# Substitutions in a nanobody against AseR

The target was the HTH-type transcriptional repressor AseR from Bacillota.

Target sequence: MTLNSVESKVRFLESLADKTRLRIVEALREREKTVSQLVQELGASQSNISGHLRLLKISGIIKSRQEGKYVYYSLSSSVIAEFLTKLEDLLIAMKREALESA

Starting nanobody, numbered sequentially along the chain: QVQLVESGGGLVQPGGSLRLSCVDSRSSSSANSYNWYRQAPGKERELVAALILGRFTYYADSVKGRFTISRDNAKNTVYLQMRDLKPEDTAVYYCNLGESDNPDRDPWGQGTQVTVSS

Computed backbone of the complex, before any changes:
């Protein structure tokens, strides 16, 4: 009956454990974007970006909508943006704690 | 022209096994994911399994632990190994190669029927 099993957490973390995927998710915090826009901003190939988008979408981290010929990607929920903020806060706190213990 | 050919479907008893194959006849491909969908009569097509970026697998909850997706790069073939089949798995199974961010523009196979009944 647990929706947040260890397996679910591992799958979620694996979906974000990549430099390109994190850069995609960070770029989408600003506004929705097409594949072409992400390619231009991140400097990766379109095929590579599309594969990462597929993984993020199937994992539920991002969503898409089609308008004419274009597909626009966005974060699936503001909760994702909040998680990223909390992750940054945690990393800062951990770095501060390590320095104070040295 | 892209030609994806599914095979391996058929009639099987509950609890049985089948292995579906999808052969991509092209000499090269830019696919970033390999997908199996299914569509039962009167229902919407649903994603059953996916192999993404060569190593990440996804399975629909209804088939987890029973179905396995794999690929043989040398044969340009994608497999769906189905075990412990149930009547609710009855559907036409389609393979699809994710080459863009829009499935409507990606290559699809013609489908192979899987029927699970006594």
């Amino acid at each position: 009956m647990t929706l947040n099993s260890v397996e679910s957490k591992v799958r979620f973390l694996e979906s974000l454990a990549d430099k390109t995927r994190l850069r995609i998710v960070e770029a989408l915090r600003e506004r929705e974007k097409t594949v072409s826009q992400l390619v231009q901003e991140l400097g990766a190939s379109q095929s590579n970006i599309s594969g990462h988008l597929r993984l993020l979408k199937i994992s539920g981290i991002i969503k898409s909508r089609q308008e004419g010929k274009y597909v626009y990607y966005s974060l699936s929920s503001s909760v994702i943006a909040e998680f990223l903020t909390k992750l940054e806060d945690l990393l800062i706190a951990m770095k501060r704690e390590a320095l104070e213990s040295a | 022209q892209v030609q994806l050919v599914e095979s391996g479907g058929g009639l099987v008893q509950p609890g049985g096994s089948l292995r579906l194959s999808c052969v991509d006849s092209r000499s090269s491909s830019s696919a970033n994911s390999y997908n199996w969908y299914r569509q039962a009569p009167g229902k919407e097509r649903e994603l059953v399994a996916a192999l993404i970026l060569g190593r990440f697998t996804y399975y629909a909850d209804s088939v987890k632990g029973r179905f396995t997706i794999s690929r043989d790069n040398a044969k340009n073939t994608v497999y769906l190994q189905m075990r412990d089949l149930k009547p609710e798995d009855t559907a036409v199974y389609y393979c699809n190669l994710g080459e863009s961010d829009n499935p409507d523009r990606d290559p699809w196979g013609q489908g192979t029927q899987v029927t699970v009944s006594s």

All structures and outcomes were computed rather than measured, so every statement about binding is a prediction from a modelled interface.

## N32S, S100N and R105L

The variant carrying N32S, S100N and R105L ranked lower than the starting design, which remained the parent. N32 in CDR1 had rested against target G51, while in CDR3, S100 had grazed target S50 and R105 had lacked a consistent partner. Shortening residue 32 may have cost packing, but the variant could not be placed reliably.

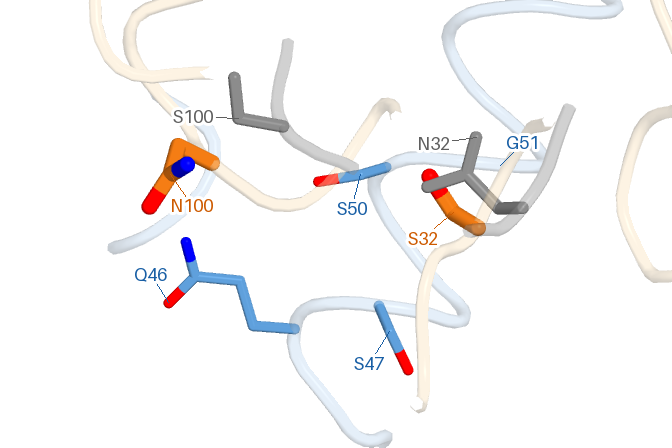
N32S and S100N near target Q46, S47, S50 and G51, with old side chains in gray, new ones in orange and target residues in blue. Only one of the repeated predictions is pictured each time, with dashes for its possible hydrogen bonds; some don't hold up in repeat predictions, and the text doesn't count them.

## N102Q

With N102Q in CDR3, the modelled interaction became stronger, and this variant became the parent. Asparagine had only brushed target Q66, whereas glutamine, one methylene longer, lay against V71 on a target strand. Binder D101 also gained a hydrogen bond to target Y73, although binder L47 and I52 lost contact with target I58. The extra reach probably seated CDR3 better.

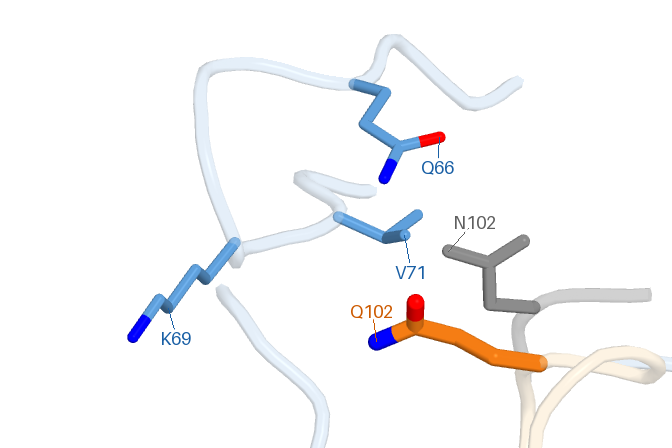
N102Q beside target Q66, K69 and V71.

## L53W

L53W in CDR2 underperformed the parent in silico by a wide margin. Leucine had fitted against G51 and H52 on a target helix, and no dependable binding mode emerged with tryptophan. Glycine leaves room for a partner's side chain, but the indole may have been too bulky.

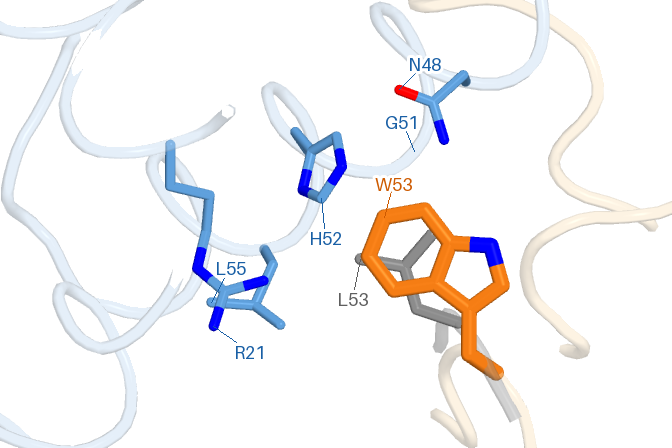
L53W with target N48, G51, H52 and L55.

## F56Y, E99P and D101L

Combining F56Y, E99P and D101L gave a variant far inferior by the score. In the parent, F56 had contacted target L55 and E99 had skimmed target S47. Binder D101 had met target V35 and Y73, hydrogen-bonding to Y73 and, through the backbone, to target S50. Leucine lacks a polar side chain and proline restricts the backbone, so either could have disturbed CDR3, though the variant's contacts were unresolved.

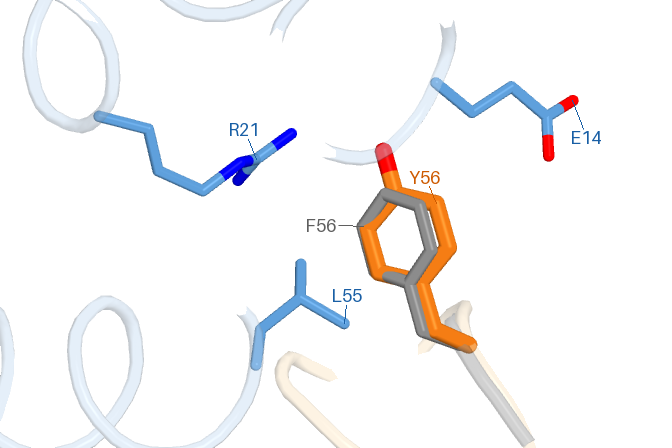
F56Y laid onto the parent's pose, near target E14, R21 and L55.

## A31V, L53M and Y58F

The A31V, L53M and Y58F variant ranked far below the parent. Binder M53 still met target G51 and H52, F58 still met target I58, and binder I52 regained that residue too. Binder position 31 lost only a marginal contact with target S47. These small differences did not explain the large drop.

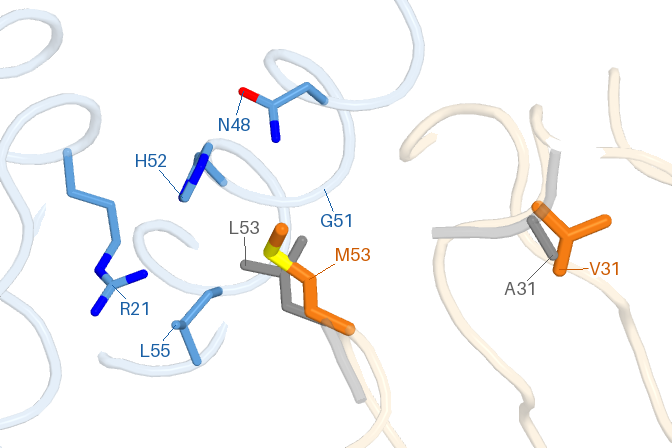
L53M and A31V, shown with target N48, G51, H52 and L55.

## S100Y

S100Y weakened the modelled interaction. The tyrosine leaned on target Q46, replacing serine's faint contact with target S50, and binder L47 and I52 returned to target I58. However, binder S30 lost its backbone hydrogen bond to target S47, and binder D101 left target V35. Accommodating the ring apparently cost more than it added.

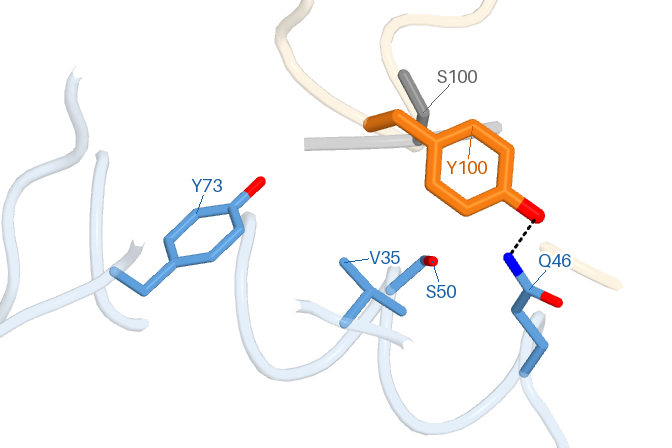
S100Y near target V35, Q46, S50 and Y73, with the old binder laid onto the new pose.

## N32D and L53F

Together, N32D and L53F ranked much lower than the parent. Binder N32 had hydrogen-bonded to the backbone of target S47 and, like L53, touched target G51. Aspartate adds a charge and cannot donate a hydrogen bond as the amide can. That may have mattered, but the variant's placement was uncertain and the two effects were not separated.

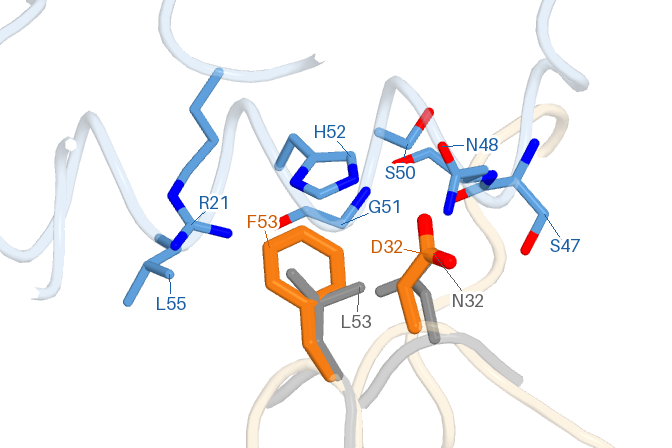
L53F and N32D laid onto the parent's pose, near target S47, G51, H52 and L55.

## L53Q, Y58M and E99I

After L53Q, Y58M and E99I, the modelled interaction was much weaker. The parent's L53 had covered target G51 and H52, Y58 had met target I58, and E99 had lain just within reach of target S47. No trustworthy complex was obtained. A polar residue at 53 or the missing ring at 58 could have undermined CDR2 packing.

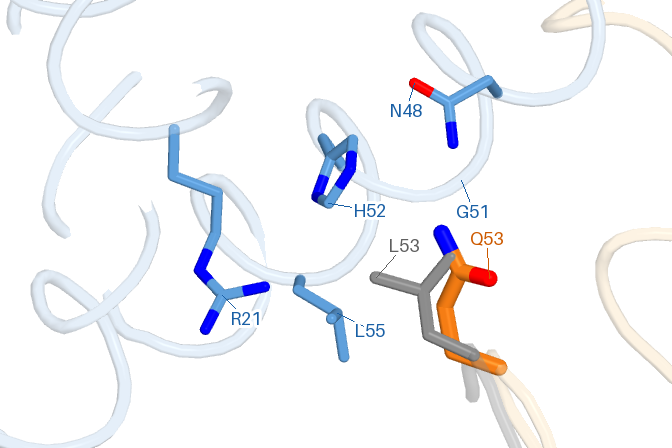
L53Q alongside target N48, G51, H52 and L55.

## I52K, L53I and Y58S

I52K, L53I and Y58S, all in CDR2, greatly underperformed in silico. Binder I52 had nestled against target R54 and L55, so lysine would have brought a positive charge close to an arginine. Serine also removed the ring that had met target I58. Both explanations were tentative because the new binding geometry was unclear.

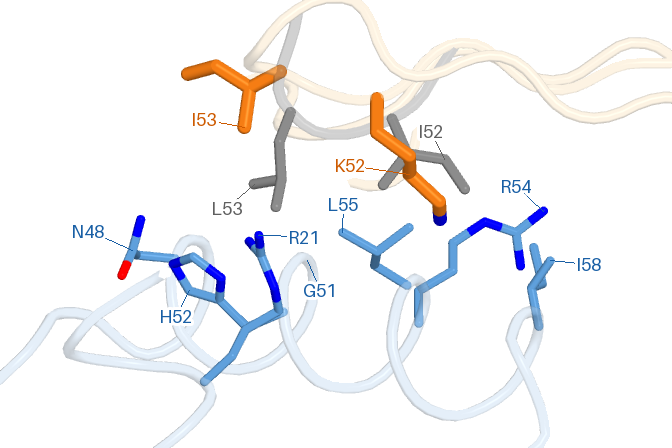
L53I and I52K laid onto the parent's pose, near target G51, H52, R54, L55 and I58.

## A50W and S100N

Pairing A50W with S100N produced a markedly inferior variant by the score. Binder A50 in CDR2 had made only glancing contact with target R54, as had S100 with target S50. Tryptophan may have crowded the arginine, although no reliable structure supported this.

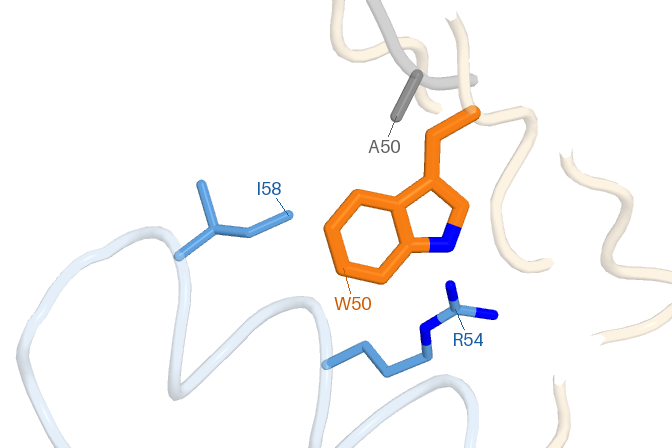
A50W next to target R54 and I58.

## Q102H

Q102H alone ranked far lower than the parent. Glutamine had reached target V71, whereas histidine left the binder without a well-defined position. As asparagine had also been inferior here, the site seemed to suit a longer, flexible amide.

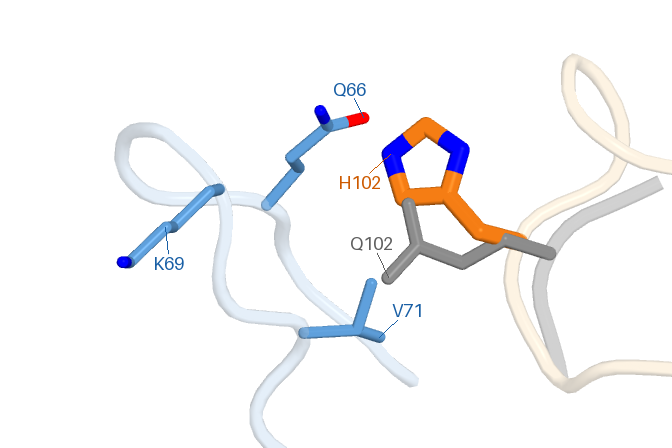
Q102H with target Q66, K69 and V71.

## R55H and Y58V

R55H with Y58V sharply weakened the modelled interaction. Binder R55 had made slight contact with target E14, and Y58 had rested on target I58. The new contacts could not be assigned, but valine's shorter reach and the loss of a positive charge near E14 were both plausible causes.

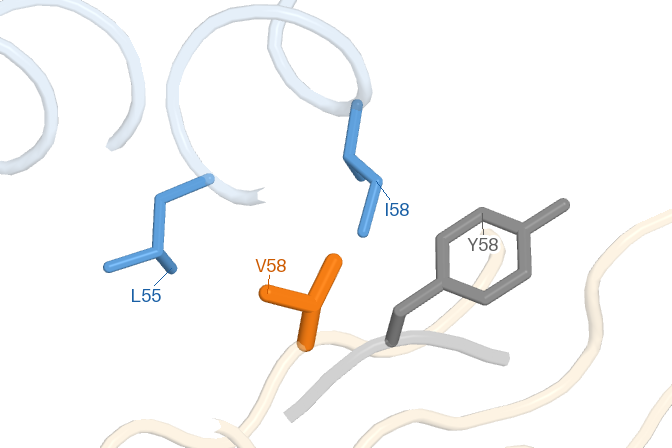
Y58V near target L55 and I58.

## L53F and E99L

The variant with L53F and E99L outperformed the parent in silico and replaced it, retaining Q102. Binder F53 kept leucine's contacts with target G51 and H52 and extended to target N48 and L55, while L99 only brushed target Q46 and S47. A flat ring plausibly suited the helix surface around glycine, though removing the charge at 99 may also have helped. The result suggested that N32D had contributed to the earlier drop with L53F.

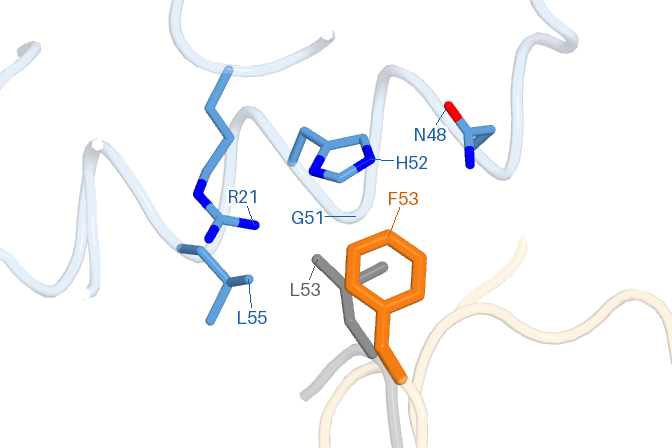
L53F among target N48, G51, H52 and L55.

## N32H and N35D

N32H plus N35D ranked about level with the parent and was not carried forward. Binder H32 kept a backbone hydrogen bond with target S47 and added target S50 to its packing partners. Binder D35 formed a salt bridge with target R54 in place of a hydrogen bond. The cost of burying a charge may have offset these gains.

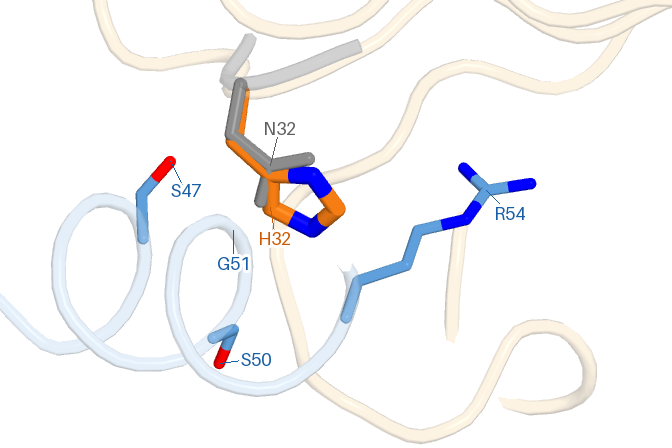
N32H beside target S47, S50, G51 and R54.

## Y58R

On its own, Y58R was inferior to the parent by the score. Arginine kept the contact with target I58, formed a salt bridge with target E14 and hydrogen-bonded to target S15, S59 and the R11 backbone, but also approached R11's positive charge. The binder shifted: its N32 gained hydrogen bonds to target S50 and R54, while its S33 and N35 lost theirs to R54 and its S30 lost the bond to target S47. Those losses and the repulsion may have outweighed the new bonds.

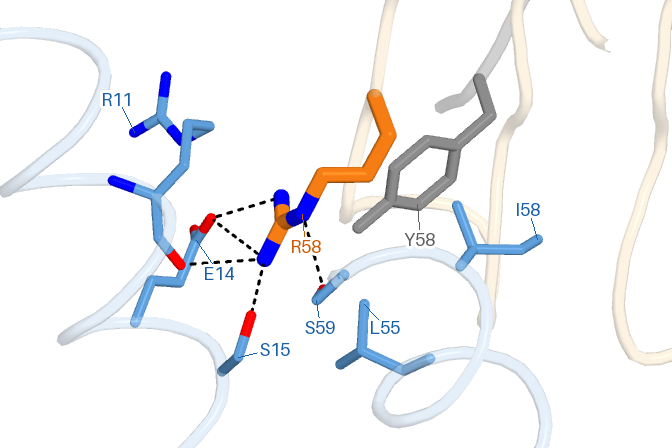
Y58R with target R11, E14, S15, I58 and S59.

## N32H, Y58R and S100T

Introduced together, N32H, Y58R and S100T ranked higher than the parent and were kept. Binder R58 made the same polar contacts as in the single variant, but this time S30 and N35 retained their hydrogen bonds. H32 lay against target S50, G51 and R54, and T100 remained peripheral. Binder framework residues Y37 and L47 gained target R54 and I58, respectively, while binder S33 lost R54 and F53 lost target L55. H32 or T100 may have let arginine fit with less disruption, but neither was tested alone.

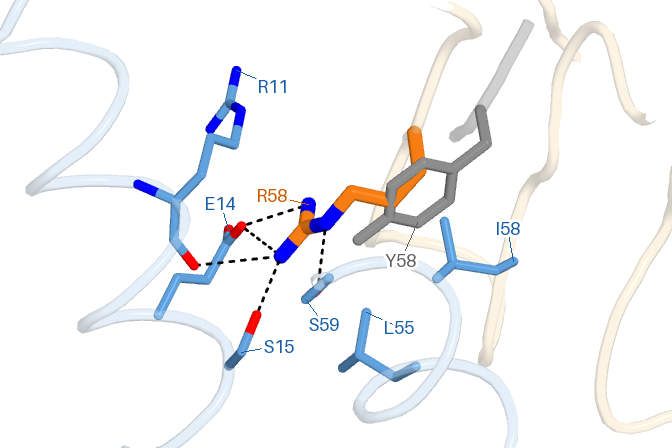
Y58R in the triple variant, near target R11, E14, S15, L55, I58 and S59.

## N32H, L53F, Y58R, E99L, S100T and N102Q combined

The best design carried these six substitutions and ranked far higher than the start, with a confidently predicted interface.

Final sequence: QVQLVESGGGLVQPGGSLRLSCVDSRSSSSAHSYNWYRQAPGKERELVAALIFGRFTRYADSVKGRFTISRDNAKNTVYLQMRDLKPEDTAVYYCNLGLTDQPDRDPWGQGTQVTVSS

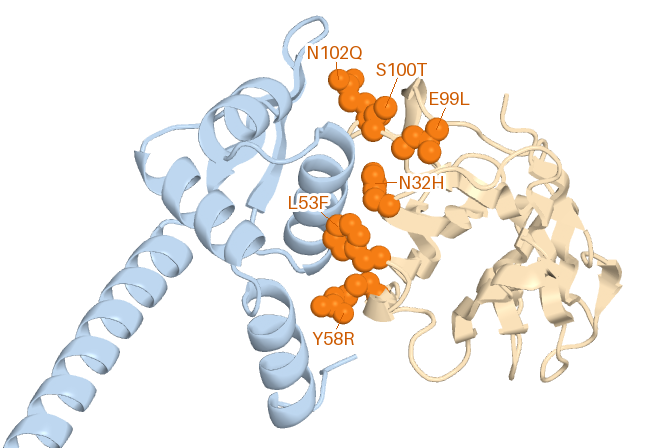
The whole final complex, with the target pale blue, the binder pale orange and side chains that differ from the start as orange spheres.

The predictions favored hydrophobic CDR2 side chains (I52, F53 and F56) against the target helix bearing G51, H52 and L55, with framework L47 at target I58. Around target R54, they favored H32 for packing and N35 and Y37 for hydrogen bonds. In CDR3, the preferred residues were polar D101 at target S50 and Y73 and glutamine at 102, reaching target V71. Arginine at 58 engaged target E14, S15 and S59, but was favored only alongside H32 and T100, with the S30 and N35 hydrogen bonds intact.

The predictions disfavored tryptophan at binder position 53, tyrosine at 100 and histidine at 102. Less certainly, since these appeared only in combinations, they also argued against charge at 32 or 52, bulk at 50, short side chains at 58 and replacement of D101.